Sequence changes in a minibinder designed against a STAS protein

The target was the sulfate transporter/antisigma-factor antagonist STAS from Gordonia bronchialis.

Target sequence: MTASKPYCLQRFSGEIDMRNTIDFAAVLDRILVEPHDRIVIDMTCVDFAGTSALTVLTQFCAAATESSTRVVVACGRAVARPIEACGLGPIETYDSVDAAIRAISTP

Starting binder sequence: SDDPEKEAAKRQDADNLEKMALNAVKDPEEAALLKKIFKGLRKMPADEMLEFAYKLTKEYLNQ

Co-folded model of the target and the binder:
């Protein structure tokens, strides 16, 4: 029986807007500098993501794809609905952290 | 049942909110992104659209 493949888990909470987007982006950039094959971004406790935050998230997912890194995002409606409505992505989203972890842990 | 007058009023409120946010934004590139986001929000049901429009505009007014 093989163990689940390792993944990086990063959580965010509260509101991500113009005032703290630089910090949000800096955390994501640090994750990309490290050699991760699999990343889970937990935004289920984020209750607002502004224009800049959604742009940064989209750019992060694109950069990860270019590096052959799989990113999944766990999020509620505050993040999922704008992504869907604005056609942002592609971004692989799940409505719970457990679902996101399961998706990225198995082949 | 939907009430067309209430729906139209919510759509007008979102238009007014977008104008308020755009008046607060000085950077043309940020204004363009804001317009794209509002265009996407208008695809939502009116109540949900207004919720997100209000929150987004408040970000710029409270700067």
């Amino acid at each position: 029986m093989t163990a689940s493949k390792p993944y990086c888990l990063q959580r965010f909470s509260g509101e991500i807007d113009m005032r703290n987007t630089i910090d949000f982006a800096a955390v994501l950039d640090r994750i990309l500098v490290e050699p991760h094959d699999r990343i889970v971004i937990d935004m289920t406790c984020v209750d607002f993501a502004g224009t800049s935050a959604l742009t940064v998230l989209t750019q992060f997912c694109a950069a990860a794809t270019e590096s052959s890194t799989r990113v999944v995002v766990a999020c509620g409606r505050a993040v999922a609905r704008p992504i869907e409505a604005c056609g942002l992505g592609p971004i692989e989203t799940y409505d719970s952290v457990d679902a996101a972890i399961r998706a990225i842990s198995t082949p | 049942s939907d009430d067309p007058e209430k729906e139209a009023a919510k759509r007008q409120d979102a238009d007014n909110l977008e104008k308020m946010a755009l008046n607060a934004v000085k950077d043309p590139e940020e204004a363009a992104l804001l317009k794209k986001i509002f265009k996407g929000l208008r695809k939502m049901p009116a109540d949900e659209m207004l919720e997100f429009a209000y929150k987004l505009t408040k970000e710029y007014l409270n700067q």

All structures, and the effects of every change, were computed rather than measured.

With E48Q+F52Y, predicted binding suffered. These changes removed a negative charge and added a hydroxyl on the binder's third helix. Neither the starting design nor the variant could be placed reliably on the target, so contacts offered no explanation. The starting sequence remained the working design.

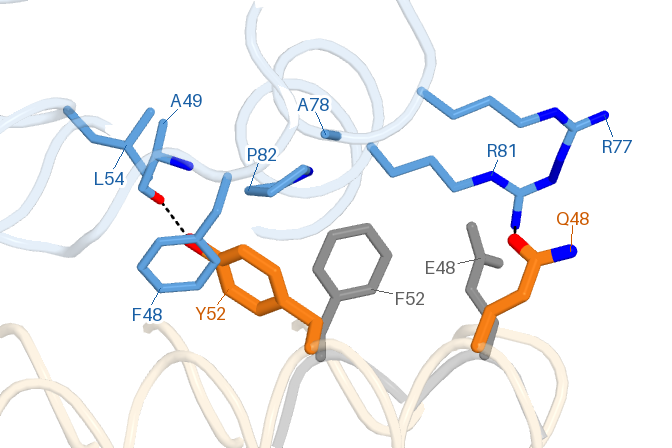
F52Y and E48Q near target F48, R77, R81 and P82, with old side chains in gray, new ones in orange and target residues in blue. Dashes in these pictures mark polar contacts in a single prediction; the text follows the consensus of the predictions, so the two can differ.

The M20E+I37F+F52Y variant was a predicted improvement and became the working design. A well-defined complex emerged: F37, on the binder's second helix, lay against target T51, L54 and C86, and Y52 against target F48 and P82, while E20 made no lasting contact. The aromatic rings plausibly suited these largely nonpolar surfaces, although no single change could be credited.

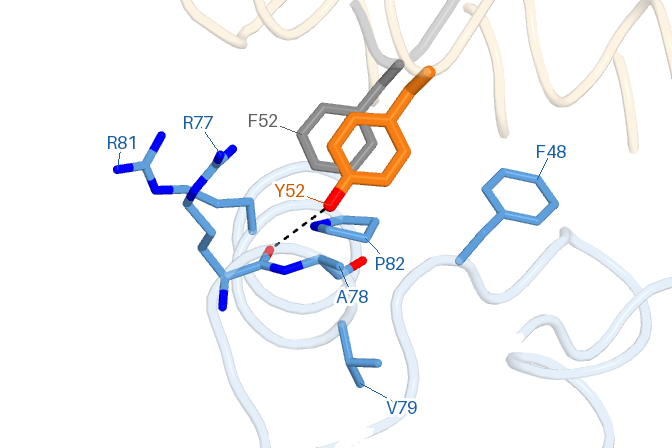
F52Y with target F48, A78, R81 and P82.

Given F37W+L56Q, the expected binding was diminished, and the variant was discarded. Its placement became uncertain, whereas F37 had fitted against target T51, L54 and C86, and binder L56 against target F48 and T51. Tryptophan may have been too bulky, or glutamine too polar.

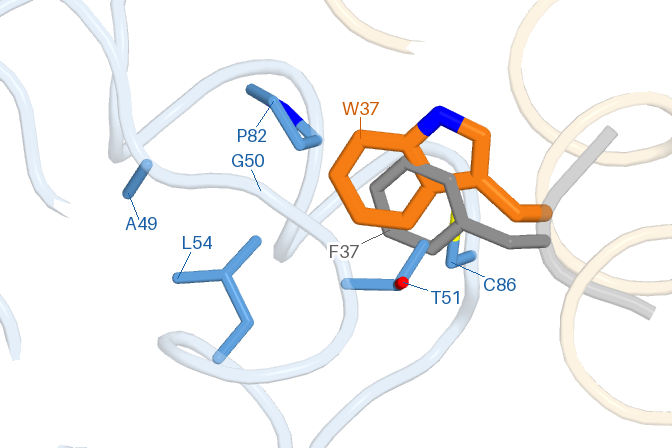
F37W with target T51, L54 and C86.

With E51K+Y52F+Q63D in place, modelled binding was weaker than for the working design, and no clear binding mode remained. In the binder, E51 had lacked stable contacts, Q63 had only grazed target M18, and Y52 had rested on target F48 and P82. Loss of the tyrosine hydroxyl could not be separated from the two charge changes.

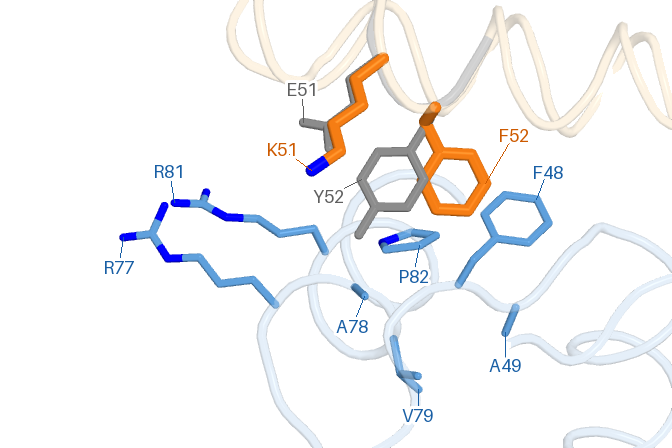
Y52F and E51K near target F48, A49, R81 and P82.

Seemingly, the P4D variant had about the same predicted affinity as the working design, and it was not adopted. Neither proline nor aspartate at this site in the binder's first helix engaged the target.

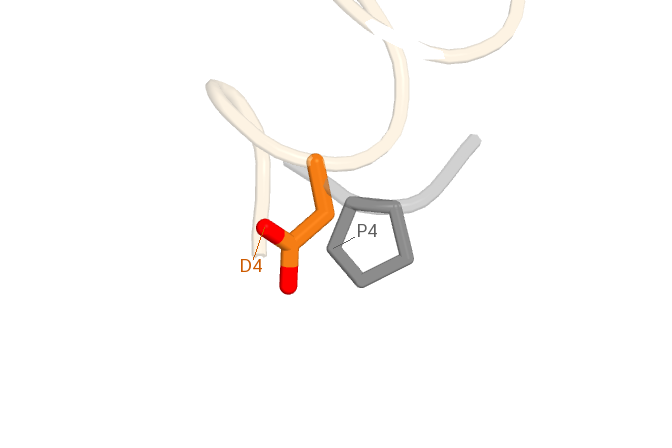
P4D, with no target residue near enough to be drawn.

The K36F change helped predicted binding greatly and was carried forward. Lysine at this second-helix position had found no stable partner, whereas phenylalanine settled against target C86 and L88. Binder K43 also came to rest on target A85. The ring probably extended the hydrophobic contact begun by its neighbour F37, covering surface poorly suited to a charged side chain.

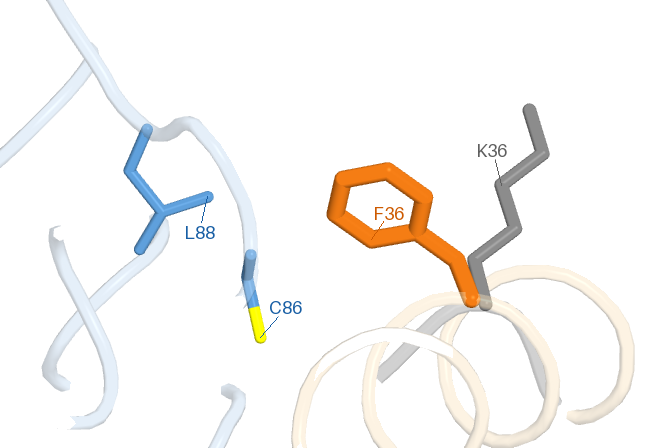
K36F with target C86 and L88.

Under L34N+F36Y+F37L, predicted binding suffered badly, and the working design was kept. Binder L34 had made no consistent target contact, but F36 and F37 had together covered target T51, L54, C86 and L88. The variant had no reliable placement. An added hydroxyl, a smaller side chain at 37 or a helix destabilized by asparagine could each have contributed.

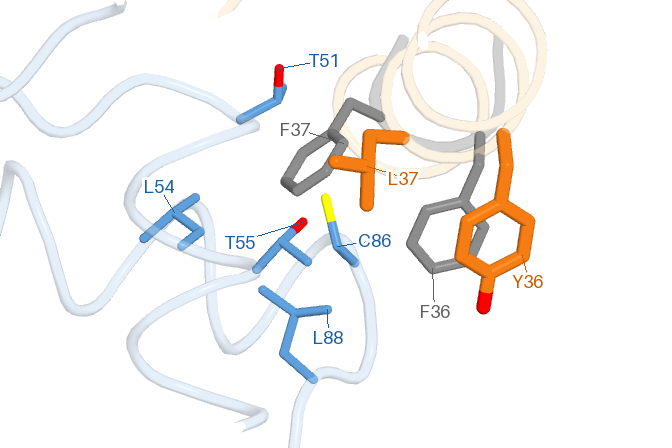
F37L and F36Y with target T51, L54, C86 and L88.

G40L was a large predicted regression and was rejected. The glycine, one turn beyond F36 and F37, had just brushed target A85 and C86, and with leucine the complex was no longer well defined. Such slight contact may have reflected a close approach of the helix that left no room for a large side chain.

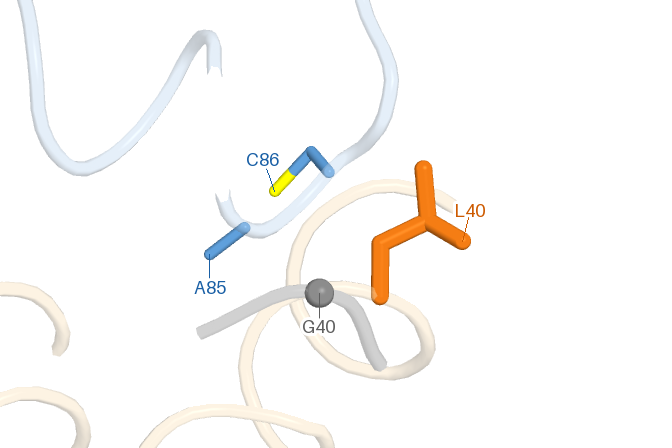
G40L with target A85 and C86.

Given G40F, the expected binding was also sharply diminished, and glycine stayed. The light contact with target A85 and C86 again gave way to an uncertain placement. The similar results for a branched and an aromatic side chain suggested that bulk was the difficulty.

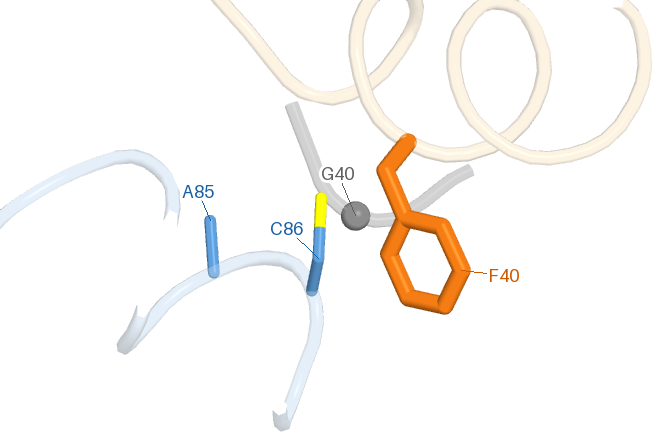
G40F with target A85 and C86.

With E48P+L56K in place, modelled binding was far weaker, and neither change was retained. Binder E48 had formed salt bridges with target R77 and R81, and L56 had lain against target F48 and T51. The variant lacked a dependable binding mode. Proline removed the complementary charge and may have distorted the third helix, while lysine brought charge to a largely nonpolar contact.

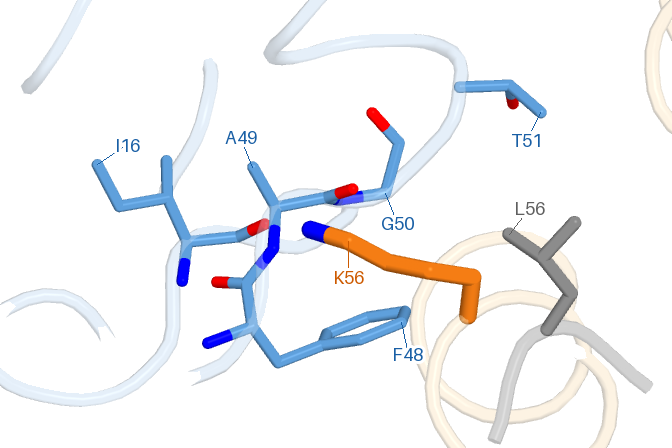
L56K, overlaid on the earlier design's pose, with target F48, G50 and T51.

The F36N variant's predicted affinity was lower, so phenylalanine stayed. The complex persisted, but asparagine did not maintain the contacts with target C86 and L88, and binder F37 also lost L88. Like the original lysine, this polar residue appeared unable to cover the hydrophobic patch.

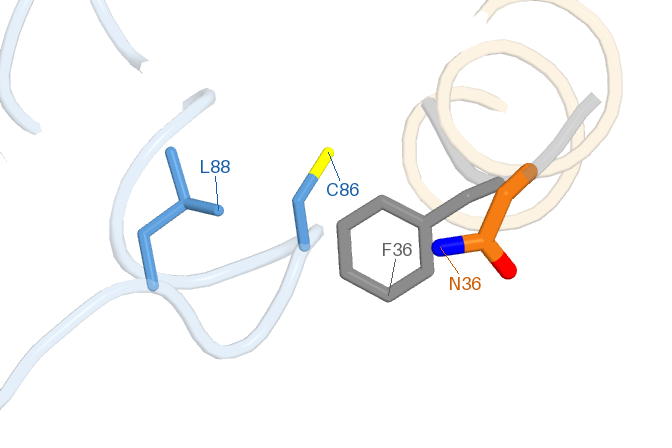
F36N with target C86 and L88.

The Y52E change hurt predicted binding severely and was discarded. Tyrosine had both packed against target F48 and P82 and hydrogen-bonded to the backbone of target A49. With glutamate, the binder could not be positioned with confidence. A smaller, charged side chain presumably could not replace a ring between these nonpolar residues.

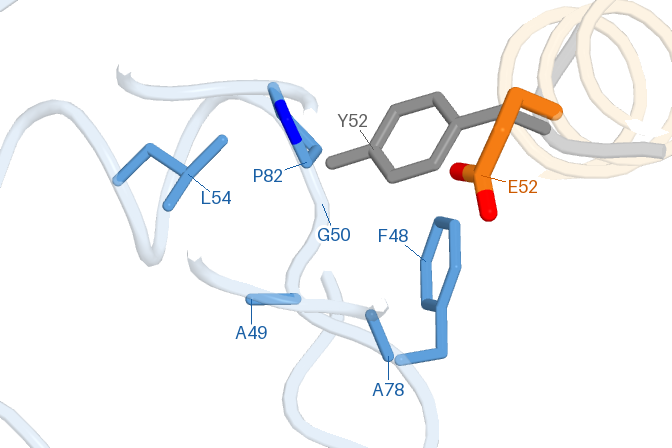
Y52E with target F48, A49 and P82.

With F36M+K43Q, predicted binding suffered greatly, and the working design stood. Methionine only skimmed target L88, where phenylalanine had engaged both C86 and L88. Glutamine kept little of the lysine's packing on target A85 and lost its hydrogen bond to that residue's backbone. A new contact between binder M44 and target P82 evidently did not compensate. Both positions lost contacts, so neither could be held solely responsible.

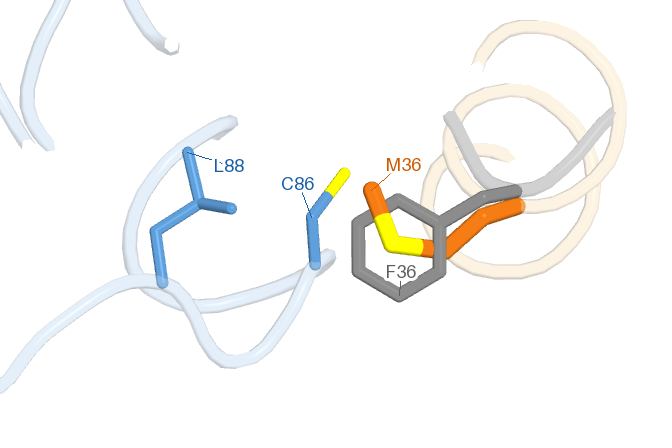
F36M with target C86 and L88.

D15K+E30K was a predicted improvement and became the working design. Binder position 15 still had no persistent partner, and K30 grazed target M18 much as glutamate had. Elsewhere, binder L33 gained packing on target T51, while K43 lost its packing on target A85. The two charge reversals may have acted through longer-range electrostatics, but the contacts did not clearly explain the gain.

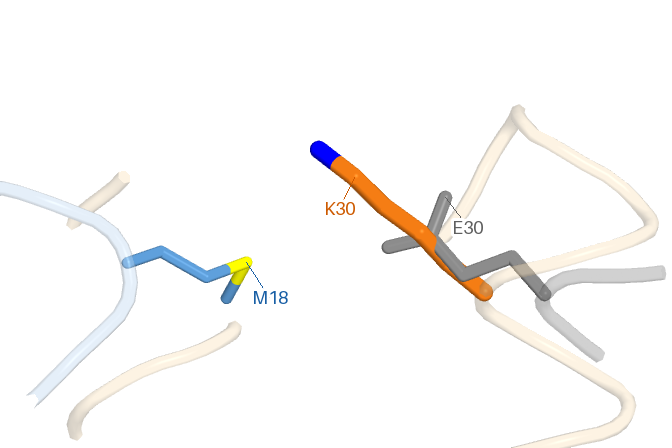
E30K with target M18.

Given K55G, the expected binding was improved, and the change was kept. Lysine on the binder's third helix had leaned on target F48, which glycine hardly reached. However, binder K43 formed a hydrogen bond to the backbone of target A85, M44 met target P82, and L56 met target G50. Removing the long side chain may have let the binder settle more favorably.

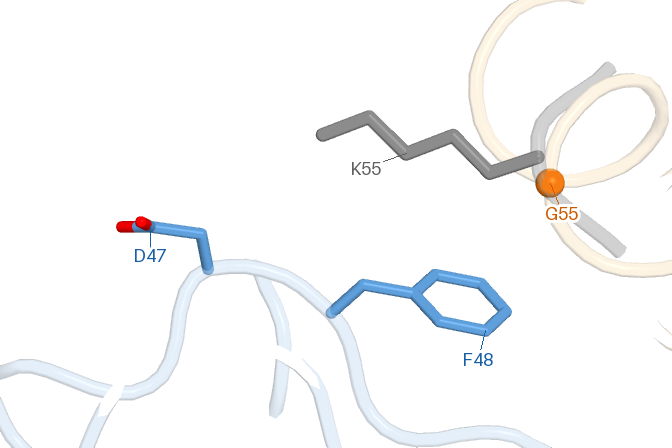
K55G with target D47 and F48.

With L41I in place, modelled binding was stronger, and the variant became the working design. Leucine on the second helix had lightly contacted target C86, and isoleucine contacted both A85 and C86, still only lightly. Binder L56 meanwhile lost its packing on target F48, G50 and T51. These contacts did not account for the gain, although the different branching may have adjusted how the helices sat.

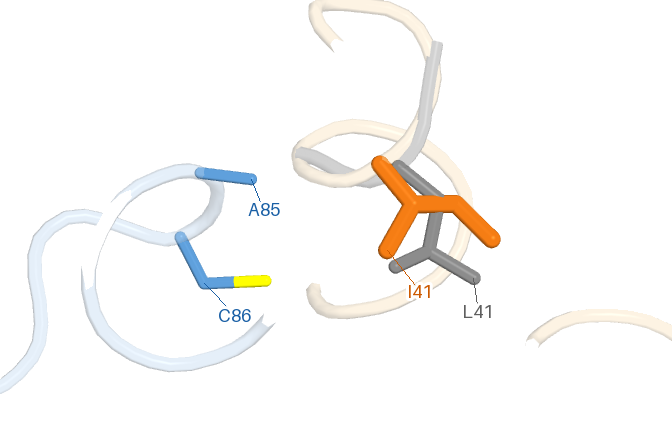
L41I with target A85 and C86.

The best design therefore carried D15K+M20E+E30K+K36F+I37F+L41I+F52Y+K55G. It had a confidently modelled interface and was predicted to bind far better than the starting design.

Final binder sequence: SDDPEKEAAKRQDAKNLEKEALNAVKDPEKAALLKFFFKGIRKMPADEMLEYAYGLTKEYLNQ

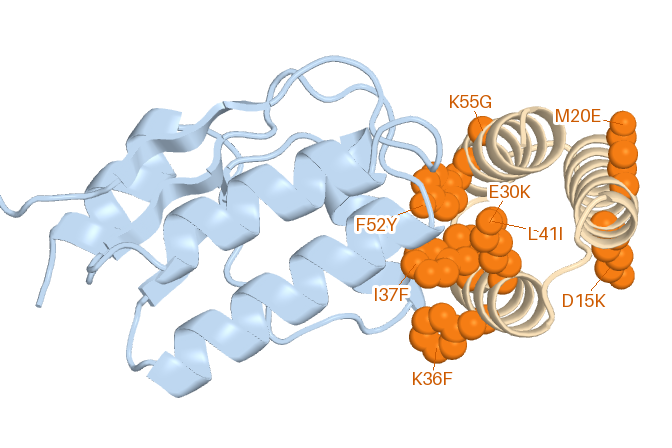
The final complex, with the target in pale blue, the binder in pale orange and side chains differing from the start as orange spheres.

Overall, the predictions favored aromatic residues on the target's nonpolar surfaces. Binder F36 and F37 covered target T51, L54, C86 and L88, with L33 alongside, and binder Y52 lay against target F48 and P82 while hydrogen-bonding to the A49 backbone. Single changes supported F36 and Y52 directly, whereas F37 was only ever tested with other changes. Glycine was preferred to bulky residues at binder position 40 and to lysine at 55, and isoleucine was preferred to leucine at 41.

Around this core, the modelled complex paired binder E48 with target R81 and binder K58 with target E15 in salt bridges. Binder K43 hydrogen-bonded to the target A85 backbone, and M44 packed against target R81, P82 and A85. Binder K30, E59, Y60 and Q63 gathered around target M18, with E59 and Y60 also hydrogen-bonding to target T51. None of these surrounding residues was tested alone.

The predictions argued most clearly against lysine or asparagine at binder position 36, a large side chain at 40 and an acidic residue at 52. They favored a binder that combined phenylalanines at 36 and 37, tyrosine at 52, room at 40 and 55, and complementary charges around the edge.